Target, the WD repeat-containing and planar cell polarity effector protein fritz homolog from Euteleosteomorpha (possibly a single domain): ALSGGQLGPGELLQQRLRCGQVDQALGILGAMEWSTMGTECYRALTSVTDYLLRLELDQTREAQLEAALGVFYVPPRPLSDSVVLEYRGPISKYARRFFHHLLRHQRFEKAFLLAVDIGARDLFMV

Starting binder, a nanobody (VHH), numbered sequentially along its chain: QVQLVESGGGLVQAEGSLRLSCLVSGDISSFLLMGWYRQAPGKQREFVARIISETGTAYADSVRGRFTISKDNSKKTLYLQMGSLQPEDTAVYYCRLGLGSPYWGQGTQVTVSS

Computed backbone of the complex, before any changes:
Amino acid sequence: ALSGGQLGPGELLQQRLRCGQVDQALGILGAMEWSTMGTECYRALTSVTDYLLRLELDQTREAQLEAALGVFYVPPRPLSDSVVLEYRGPISKYARRFFHHLLRHQRFEKAFLLAVDIGARDLFMV
Amino acid sequence: QVQLVESGGGLVQAEGSLRLSCLVSGDISSFLLMGWYRQAPGKQREFVARIISETGTAYADSVRGRFTISKDNSKKTLYLQMGSLQPEDTAVYYCRLGLGSPYWGQGTQVTVSS
Repeated sequence: ALSGGQLGPGELLQQRLRCGQVDQALGILGAMEWSTMGTECYRALTSVTDYLLRLELDQTREAQLEAALGVFYVPPRPLSDSVVLEYRGPISKYARRFFHHLLRHQRFEKAFLLAVDIGARDLFMV
Repeated sequence: QVQLVESGGGLVQAEGSLRLSCLVSGDISSFLLMGWYRQAPGKQREFVARIISETGTAYADSVRGRFTISKDNSKKTLYLQMGSLQPEDTAVYYCRLGLGSPYWGQGTQVTVSS
């Protein structure tokens, strides 16, 4: 039981995932601020993406994976250099898994566009 | 294939309000990552606002507190409610769907006069 406090957004997100409430988890992830909660944002992002990547890909899960990864790859404000240096590598492993899932399900155009965006994003992150 | 059509732009005086709409049509099962961008003449396209799922909103600092992004999944429509408009908000506004997606709208012009 929670003693004297409320759940933080990361803990609430994990609760939503345990209940299979992916869209609610994505809403929490999308509202989190990387500038103040970088580690928690990273754990939330990887929890959501890992959860989805363990399931069979379909159009809904494809959209959910895009939304989750978009938090890092299409951020509302430029991420700091320290956040990018620390998390780009680990997050790219999840993006690569998504890319391979897209290929396995013959989503070739989407996979190509993802690879271009991830590559272009990496080149322009300073 | 997916099509995005923006509407609701126009000429408005400073401190005025506008509501932009982006109708999404085509073969798509969900509208999870959507956003608004804008481009003033001679400038690069810049982020304005995005929404993930129902509640994951984020805004550019220049519009926070003045603009509100929302969506209606049943109408397949993304909205941008723009208040307290200033001349520097003058731009063509575009909606976007997804990560790495070629799905951009054709844009709607917003012009704010002093």

The site was largely helical. Binder CDR2 lay against target Asp23, Leu26 and Gly30, while CDR1 rested on Ala63, Gln64 and Ala67. CDR3 reached a group of target leucines (Leu69, Leu113, Leu114) flanked by acidic Glu66 and Asp117, and the framework met a target loop at Pro76 and Arg77.

All structures and binding effects described here were computed, not measured. Each mutant was built on the best design so far, the incumbent, and compared with it.

## Mutant 1

In terms of predicted binding, p.Tyr59Asp left the binder on par with the incumbent. This CDR2 position only grazed target Arg77 with either side chain. The new negative charge formed no salt bridge, and the replacement was not kept.

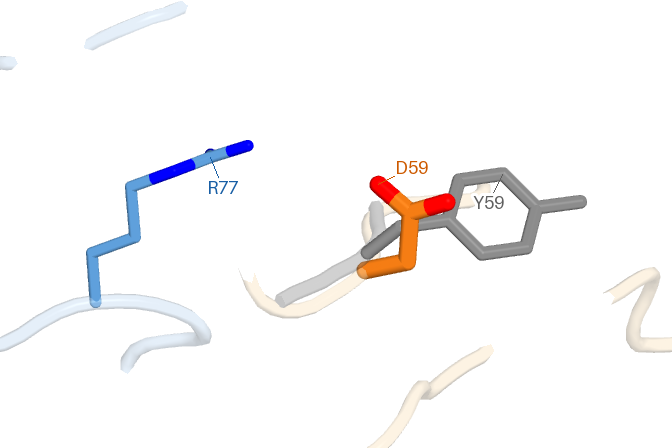
Binder p.Tyr59Asp beside target Arg77, with the old side chain gray, the new one orange and the target blue. Only one of the repeated predictions is pictured each time, with dashes for its possible hydrogen bonds; only those that persist from model to model count as bonds in the text.

## Mutant 2

The p.Ser53Gly variant was predicted to bind far worse. In CDR2, Ser53 had hydrogen-bonded to the backbone of target Asp23 and rested against Leu26. The mutant could not be placed reliably, perhaps because glycine removed the side chain and loosened the loop.

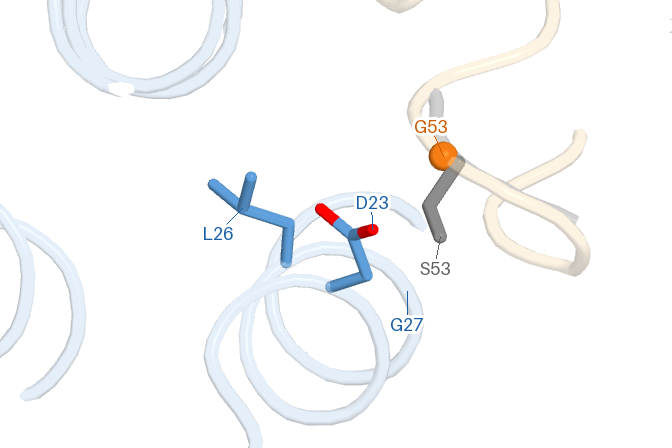
Binder p.Ser53Gly with target Asp23, Leu26 and Gly27.

## Mutant 3

With p.Gly98Arg in place, modelled binding stayed about level. The CDR3 glycine had hardly reached target Glu66, whereas arginine lay against it and formed a salt bridge, and binder Leu99 gained contact with Asp117. The charge pairing may only have repaid the cost of desolvation, and the incumbent stayed.

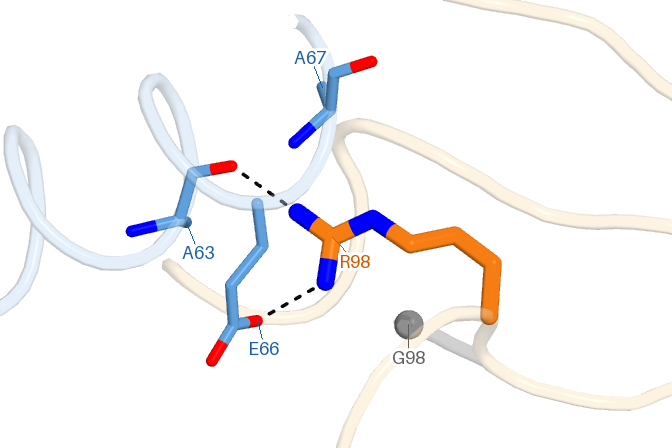
Binder p.Gly98Arg with target Ala63, Glu66 and Ala67.

## Mutant 4

By prediction, p.Thr57Pro made the binder far inferior to the incumbent. Thr57 in CDR2 had only brushed target Gly30 and Ala31, yet the mutant had no dependable placement. Proline lacks an amide hydrogen and restricts the backbone, so it may have distorted CDR2.

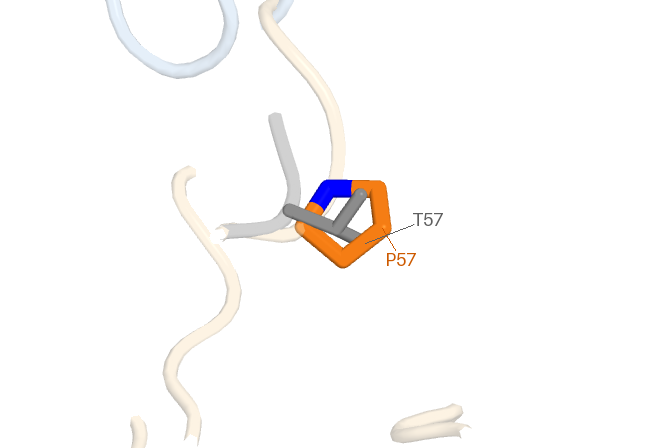
Binder p.Thr57Pro laid onto the earlier design's pose, with no target residue near enough to draw.

## Mutant 5

The p.Thr55Gly variant bound far worse in the calculation. Thr55 had made only glancing contact with target Gly27 and Ala31, but without it the binding geometry became uncertain. Its branched side chain possibly helped hold CDR2 in shape.

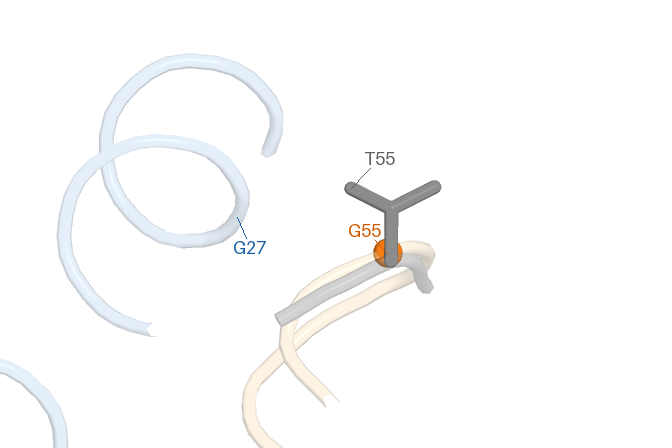
Binder p.Thr55Gly beside target Gly27.

## Mutant 6

With p.Ser53Tyr in place, predicted binding fell. Tyrosine lay against target Asp23 and Gln24, giving up serine's hydrogen bond and its contact with Leu26. The ring was probably too large for the space that serine had occupied.

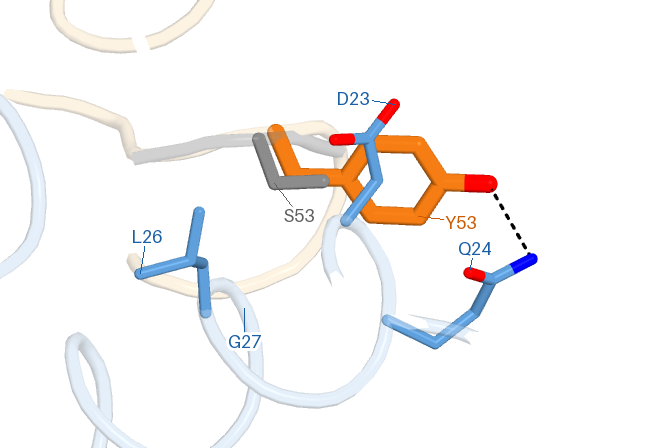
Binder p.Ser53Tyr with target Asp23, Gln24, Leu26 and Gly27.

## Mutant 7

In modelled binding, p.Gly98His made the binder inferior to the incumbent. Histidine settled against target Val74 instead of Glu66, and binder Leu99 lost contact with Leu114. Unlike arginine, the ring appeared to disturb its neighbour's hydrophobic packing without supplying a salt bridge.

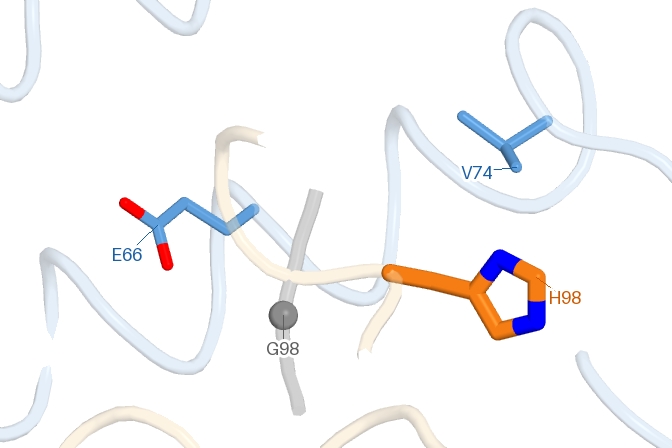
Binder p.Gly98His with target Glu66 and Val74.

## Mutant 8

The p.Thr55Arg/p.Arg96Gln variant was computed to bind far worse. It put a long, charged side chain where Thr55 had skimmed target Gly27 and Ala31, and removed the CDR3 charge that had paired with Asp117. No trustworthy arrangement emerged, and the effects of the two replacements could not be separated.

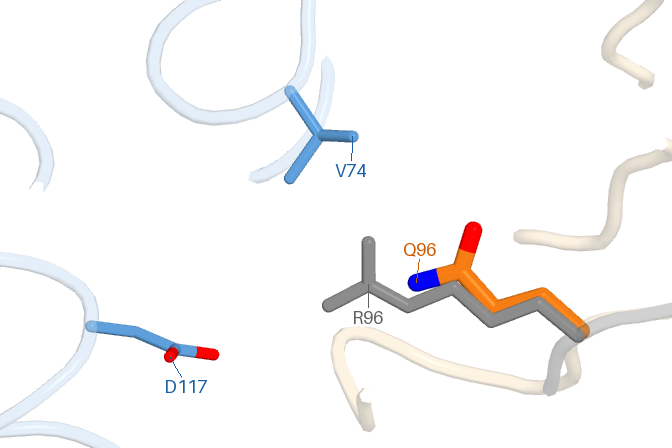
Binder p.Arg96Gln laid onto the earlier design's pose, with target Val74 and Asp117.

## Mutant 9

With p.Thr57Leu in place, predicted binding rose, and this mutant became the incumbent. Leucine, like threonine, only brushed target Gly30 and Ala31, so the contacts did not explain the gain. It may have supported a CDR2 conformation that proline could not.

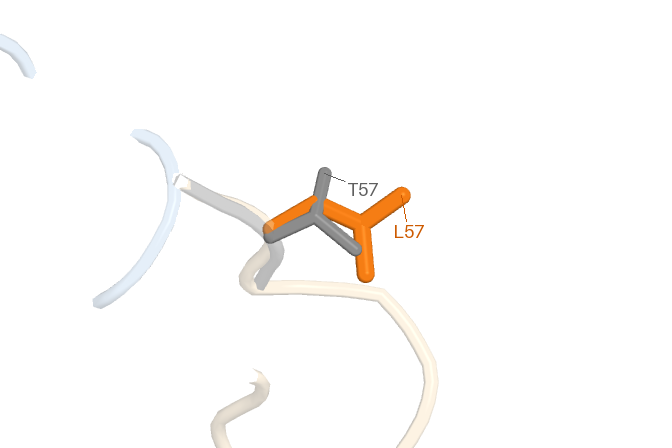
Binder p.Thr57Leu, with no target residue near enough to draw.

## Mutant 10

For predicted binding, p.Gly100Ser put the binder on par with the incumbent and was not kept. In the incumbent, this CDR3 glycine merely grazed target Leu113. Serine hydrogen-bonded to Glu66 and lay against Leu113 and Leu114. However, binder Arg96 lost its salt bridge to Asp117, Leu99 left Leu114 and Pro102 left Leu113, so gains and losses apparently cancelled.

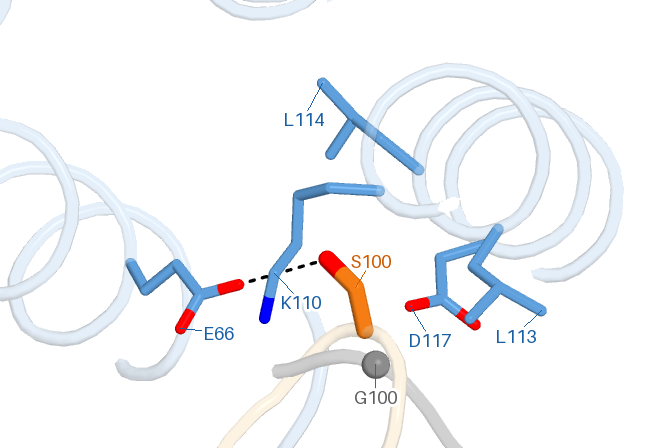
Binder p.Gly100Ser with target Glu66, Lys110, Leu113, Leu114 and Asp117.

## Mutant 11

The p.Leu99Pro variant was expected to bind worse. Leucine had extended from CDR3 to target Glu66, Leu69, Leu114 and Asp117. Proline kept Glu66 and met Val74 but missed the rest, and the salt bridge from binder Arg96 to Asp117 disappeared. The short, rigid residue probably cost both reach and loop shape.

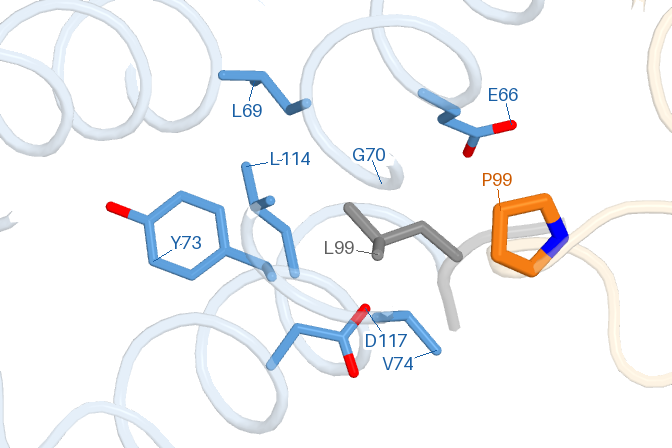
Binder p.Leu99Pro with target Glu66, Leu69, Gly70, Tyr73, Val74, Leu114 and Asp117.

## Mutant 12

With p.Ser53Gly in place, now alongside Leu57, computed binding again fell steeply. Glycine held no persistent contact where serine had engaged target Asp23 and Leu26. Binder Pro102 also lost Leu113, suggesting that the disturbance spread beyond CDR2.

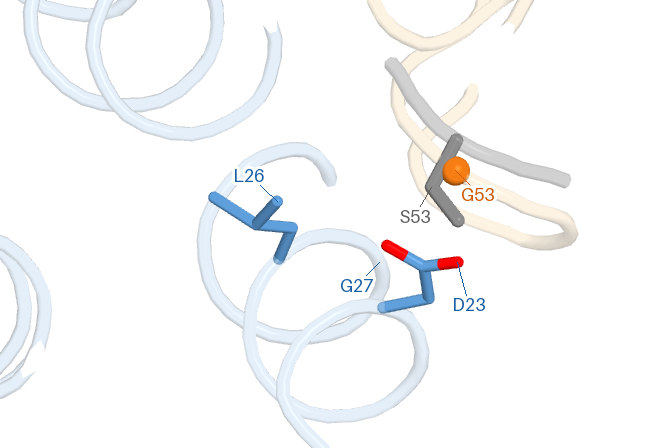
Binder p.Ser53Gly with target Asp23, Leu26 and Gly27.

## Mutant 13

In predicted binding, p.Leu32Tyr made the binder superior to the incumbent, which it replaced. The CDR1 leucine had rested on target Ala63 and Gln64. Tyrosine retained these, reached Asp23, Leu26 and Thr60, and hydrogen-bonded to Asp23 and Gln64.

A ring tipped with a hydroxyl seemed well suited to this partly polar surface between helices. The gain came even though binder Arg96 lost its salt bridge to Asp117 and Pro102 lost contact with Leu113.

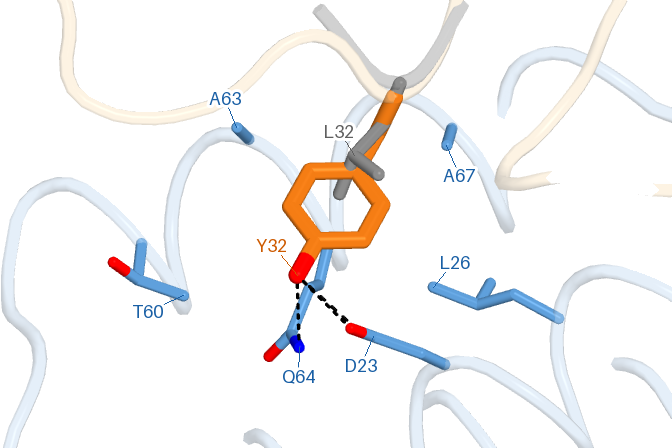
Binder p.Leu32Tyr with target Asp23, Leu26, Thr60, Ala63, Gln64 and Ala67.

## Mutant 14

The p.Tyr32Arg/p.Arg96Ser variant bound worse in the model. Arg32 formed a salt bridge with target Asp23 and still met Ala63 and Gln64, but lacked tyrosine's hydrogen bonds and its reach to Leu26 and Thr60. Ser96 dropped the contact that Arg96 now made with Val74, and binder Ser53 disengaged from Asp23 and Leu26. Either replacement could have been responsible.

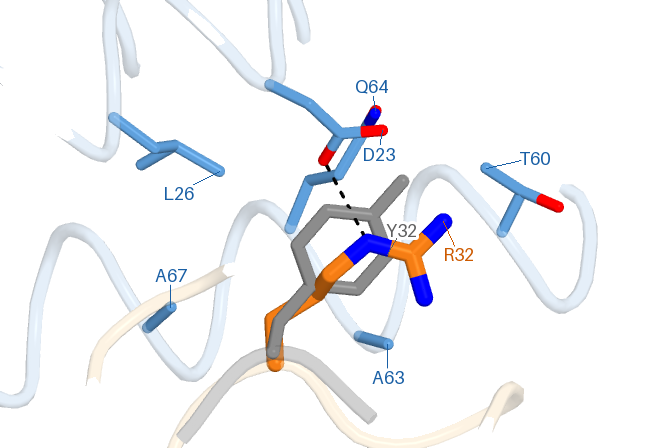
Binder p.Tyr32Arg with target Asp23, Leu26, Thr60, Ala63, Gln64 and Ala67.

## Mutant 15

With p.Ser53Ala in place, predicted binding held roughly steady, and serine was retained. Alanine touched target Asp23 without the hydrogen bond or the Leu26 contact. The hydroxyl thus looked dispensable, at least with Tyr32 present. Set beside glycine and tyrosine, this suggested that a small side chain was what mattered.

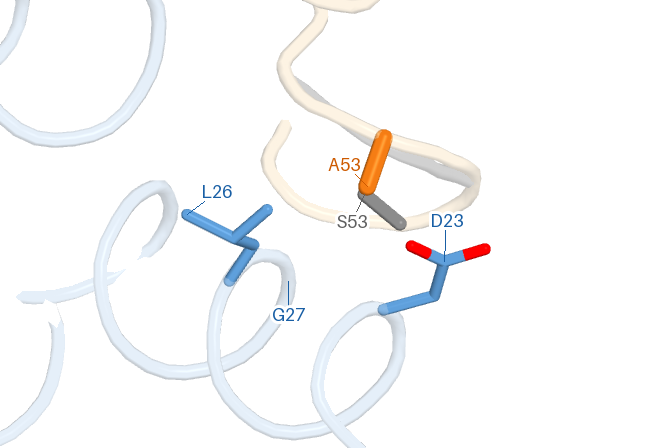
Binder p.Ser53Ala with target Asp23, Leu26 and Gly27.

## Mutant 16

By computation, p.Tyr32Trp/p.Gly56Asn made the binder far inferior to the incumbent, and its position on the target was unresolved. Tryptophan was bulkier and lacked the hydroxyl suited to target Asp23 and Gln64. Asparagine added a side chain where CDR2 passed Gly27, Gly30 and Ala31. Crowding at either place was plausible, but neither replacement was tested alone.

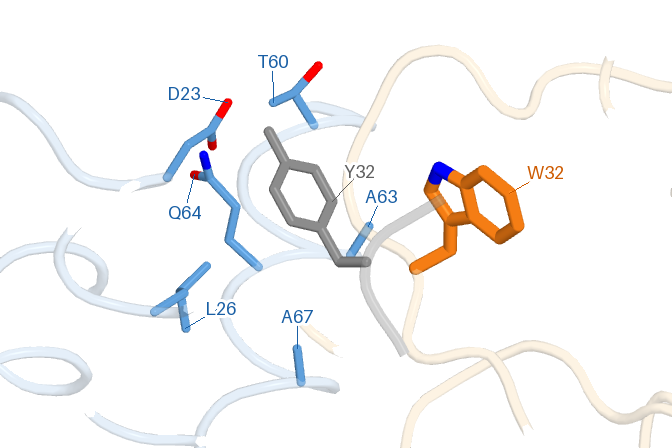
Binder p.Tyr32Trp laid onto the earlier design's pose, with target Asp23, Leu26, Thr60, Ala63, Gln64 and Ala67.

## Mutant 17

The p.Tyr32Ala variant was predicted to bind far worse. Tyrosine's hydrogen bonds and broad packing gave way to a faint contact with target Ala63, and binder Ser53 lost Leu26. This single replacement supported the view that Tyr32 anchored the interface.

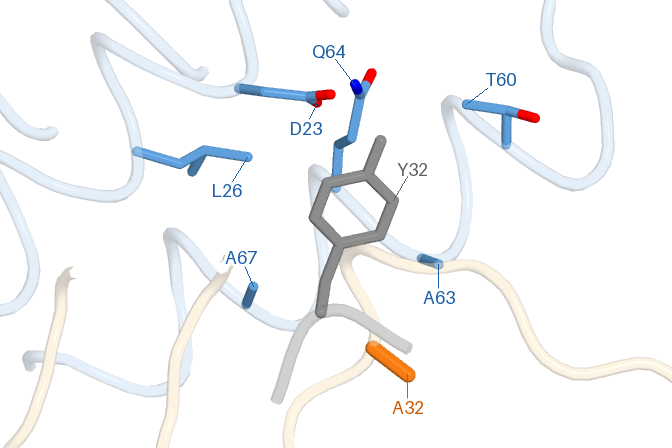
Binder p.Tyr32Ala with target Asp23, Leu26, Thr60, Ala63, Gln64 and Ala67.

## Mutant 18

With p.Arg50Trp/p.Thr55Ser in place, modelled binding fell sharply. Arg50 in CDR2 had lain against target Gly30 and hydrogen-bonded to its backbone. Tryptophan instead met Val71, Val74, Pro75 and Pro76. Ser55 still skimmed Gly27, but no longer Ile28 or Ala31.

Binder Leu33 gained Gly70 and Leu99 gained Asp117, while Tyr32 lost Thr60 and Ala58 lost Pro76. The new packing apparently did not offset the losses, though neither replacement could be singled out.

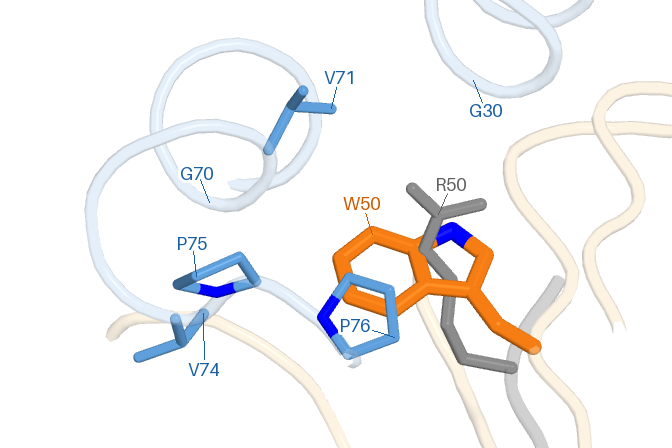
Binder p.Arg50Trp with target Gly30, Gly70, Val71, Val74, Pro75 and Pro76.

## Mutant 19

In terms of expected binding, p.Gly100Ser/p.Ser101Pro made the binder superior to the incumbent and was kept. Both original CDR3 residues had barely reached the target. Ser100 hydrogen-bonded through its backbone to target Glu66 and Lys110, to the backbones of Leu113 and Leu114, and to Asp117, while nestling against Leu114 and Asp117. Pro101 rested on Leu113. Binder Leu99 gained a backbone hydrogen bond to Glu66, although Arg96 came near the like charge of target Arg121.

Proline may have fixed the loop in a shape that let serine form these bonds. Ser100 alone had been neutral, but on an earlier incumbent, and Pro101 was never tried alone, so the credit belonged to the pair.

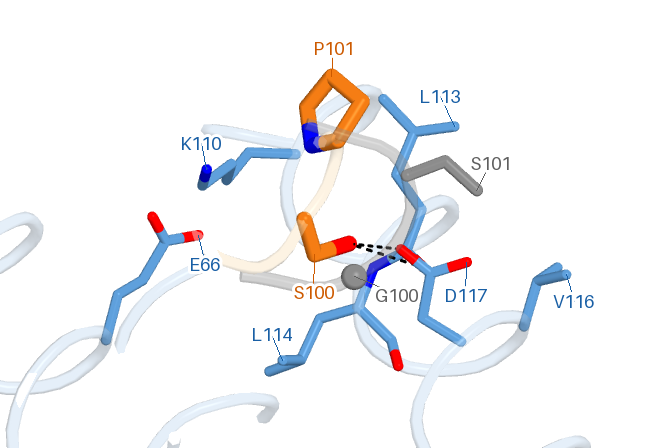
Binder p.Gly100Ser/p.Ser101Pro with target Glu66, Lys110, Leu113, Leu114, Val116 and Asp117.

## The resulting design

The best design overall carried p.Leu32Tyr/p.Thr57Leu/p.Gly100Ser/p.Ser101Pro. It was predicted to bind far better than the starting nanobody, with a confidently modelled interface.

Final binder: QVQLVESGGGLVQAEGSLRLSCLVSGDISSFYLMGWYRQAPGKQREFVARIISETGLAYADSVRGRFTISKDNSKKTLYLQMGSLQPEDTAVYYCRLGLSPPYWGQGTQVTVSS

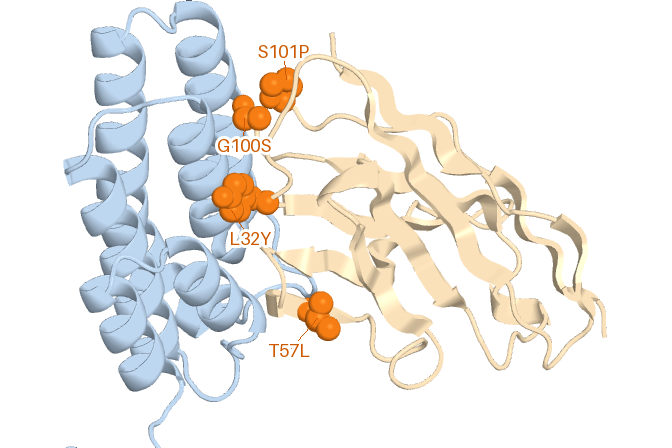
The whole final complex, with the target pale blue, the binder pale orange and the side chains that differ from the start as orange spheres.

## What the predictions favored

At binder position 32, the predictions favored tyrosine, which combined packing on target Leu26, Thr60 and Ala63 with hydrogen bonds to Asp23 and Gln64. In CDR3 they favored small, polar Ser100 together with rigid Pro101 against the surface formed by target Glu66, Lys110, Leu113, Leu114 and Asp117, with leucine retained at 99.

In CDR2 they favored a small side chain at 53, serine or alanine, and leucine at 57. Every variant that changed Thr55 fared far worse, though only glycine was tested alone. Binder Arg50 and Ile52 remained against target Gly30, Phe47 and Ala58 against Pro76, and Asp61 paired with Arg77, but their individual worth was not established.

The replacements to avoid, by these predictions, were alanine at 32, glycine at 53 or 55, tyrosine at 53, histidine at 98, and proline at 57 or 99. New salt bridges were no guarantee of better predicted binding, which seemed to depend more on close fit, hydrogen bonding and preserved loop shape.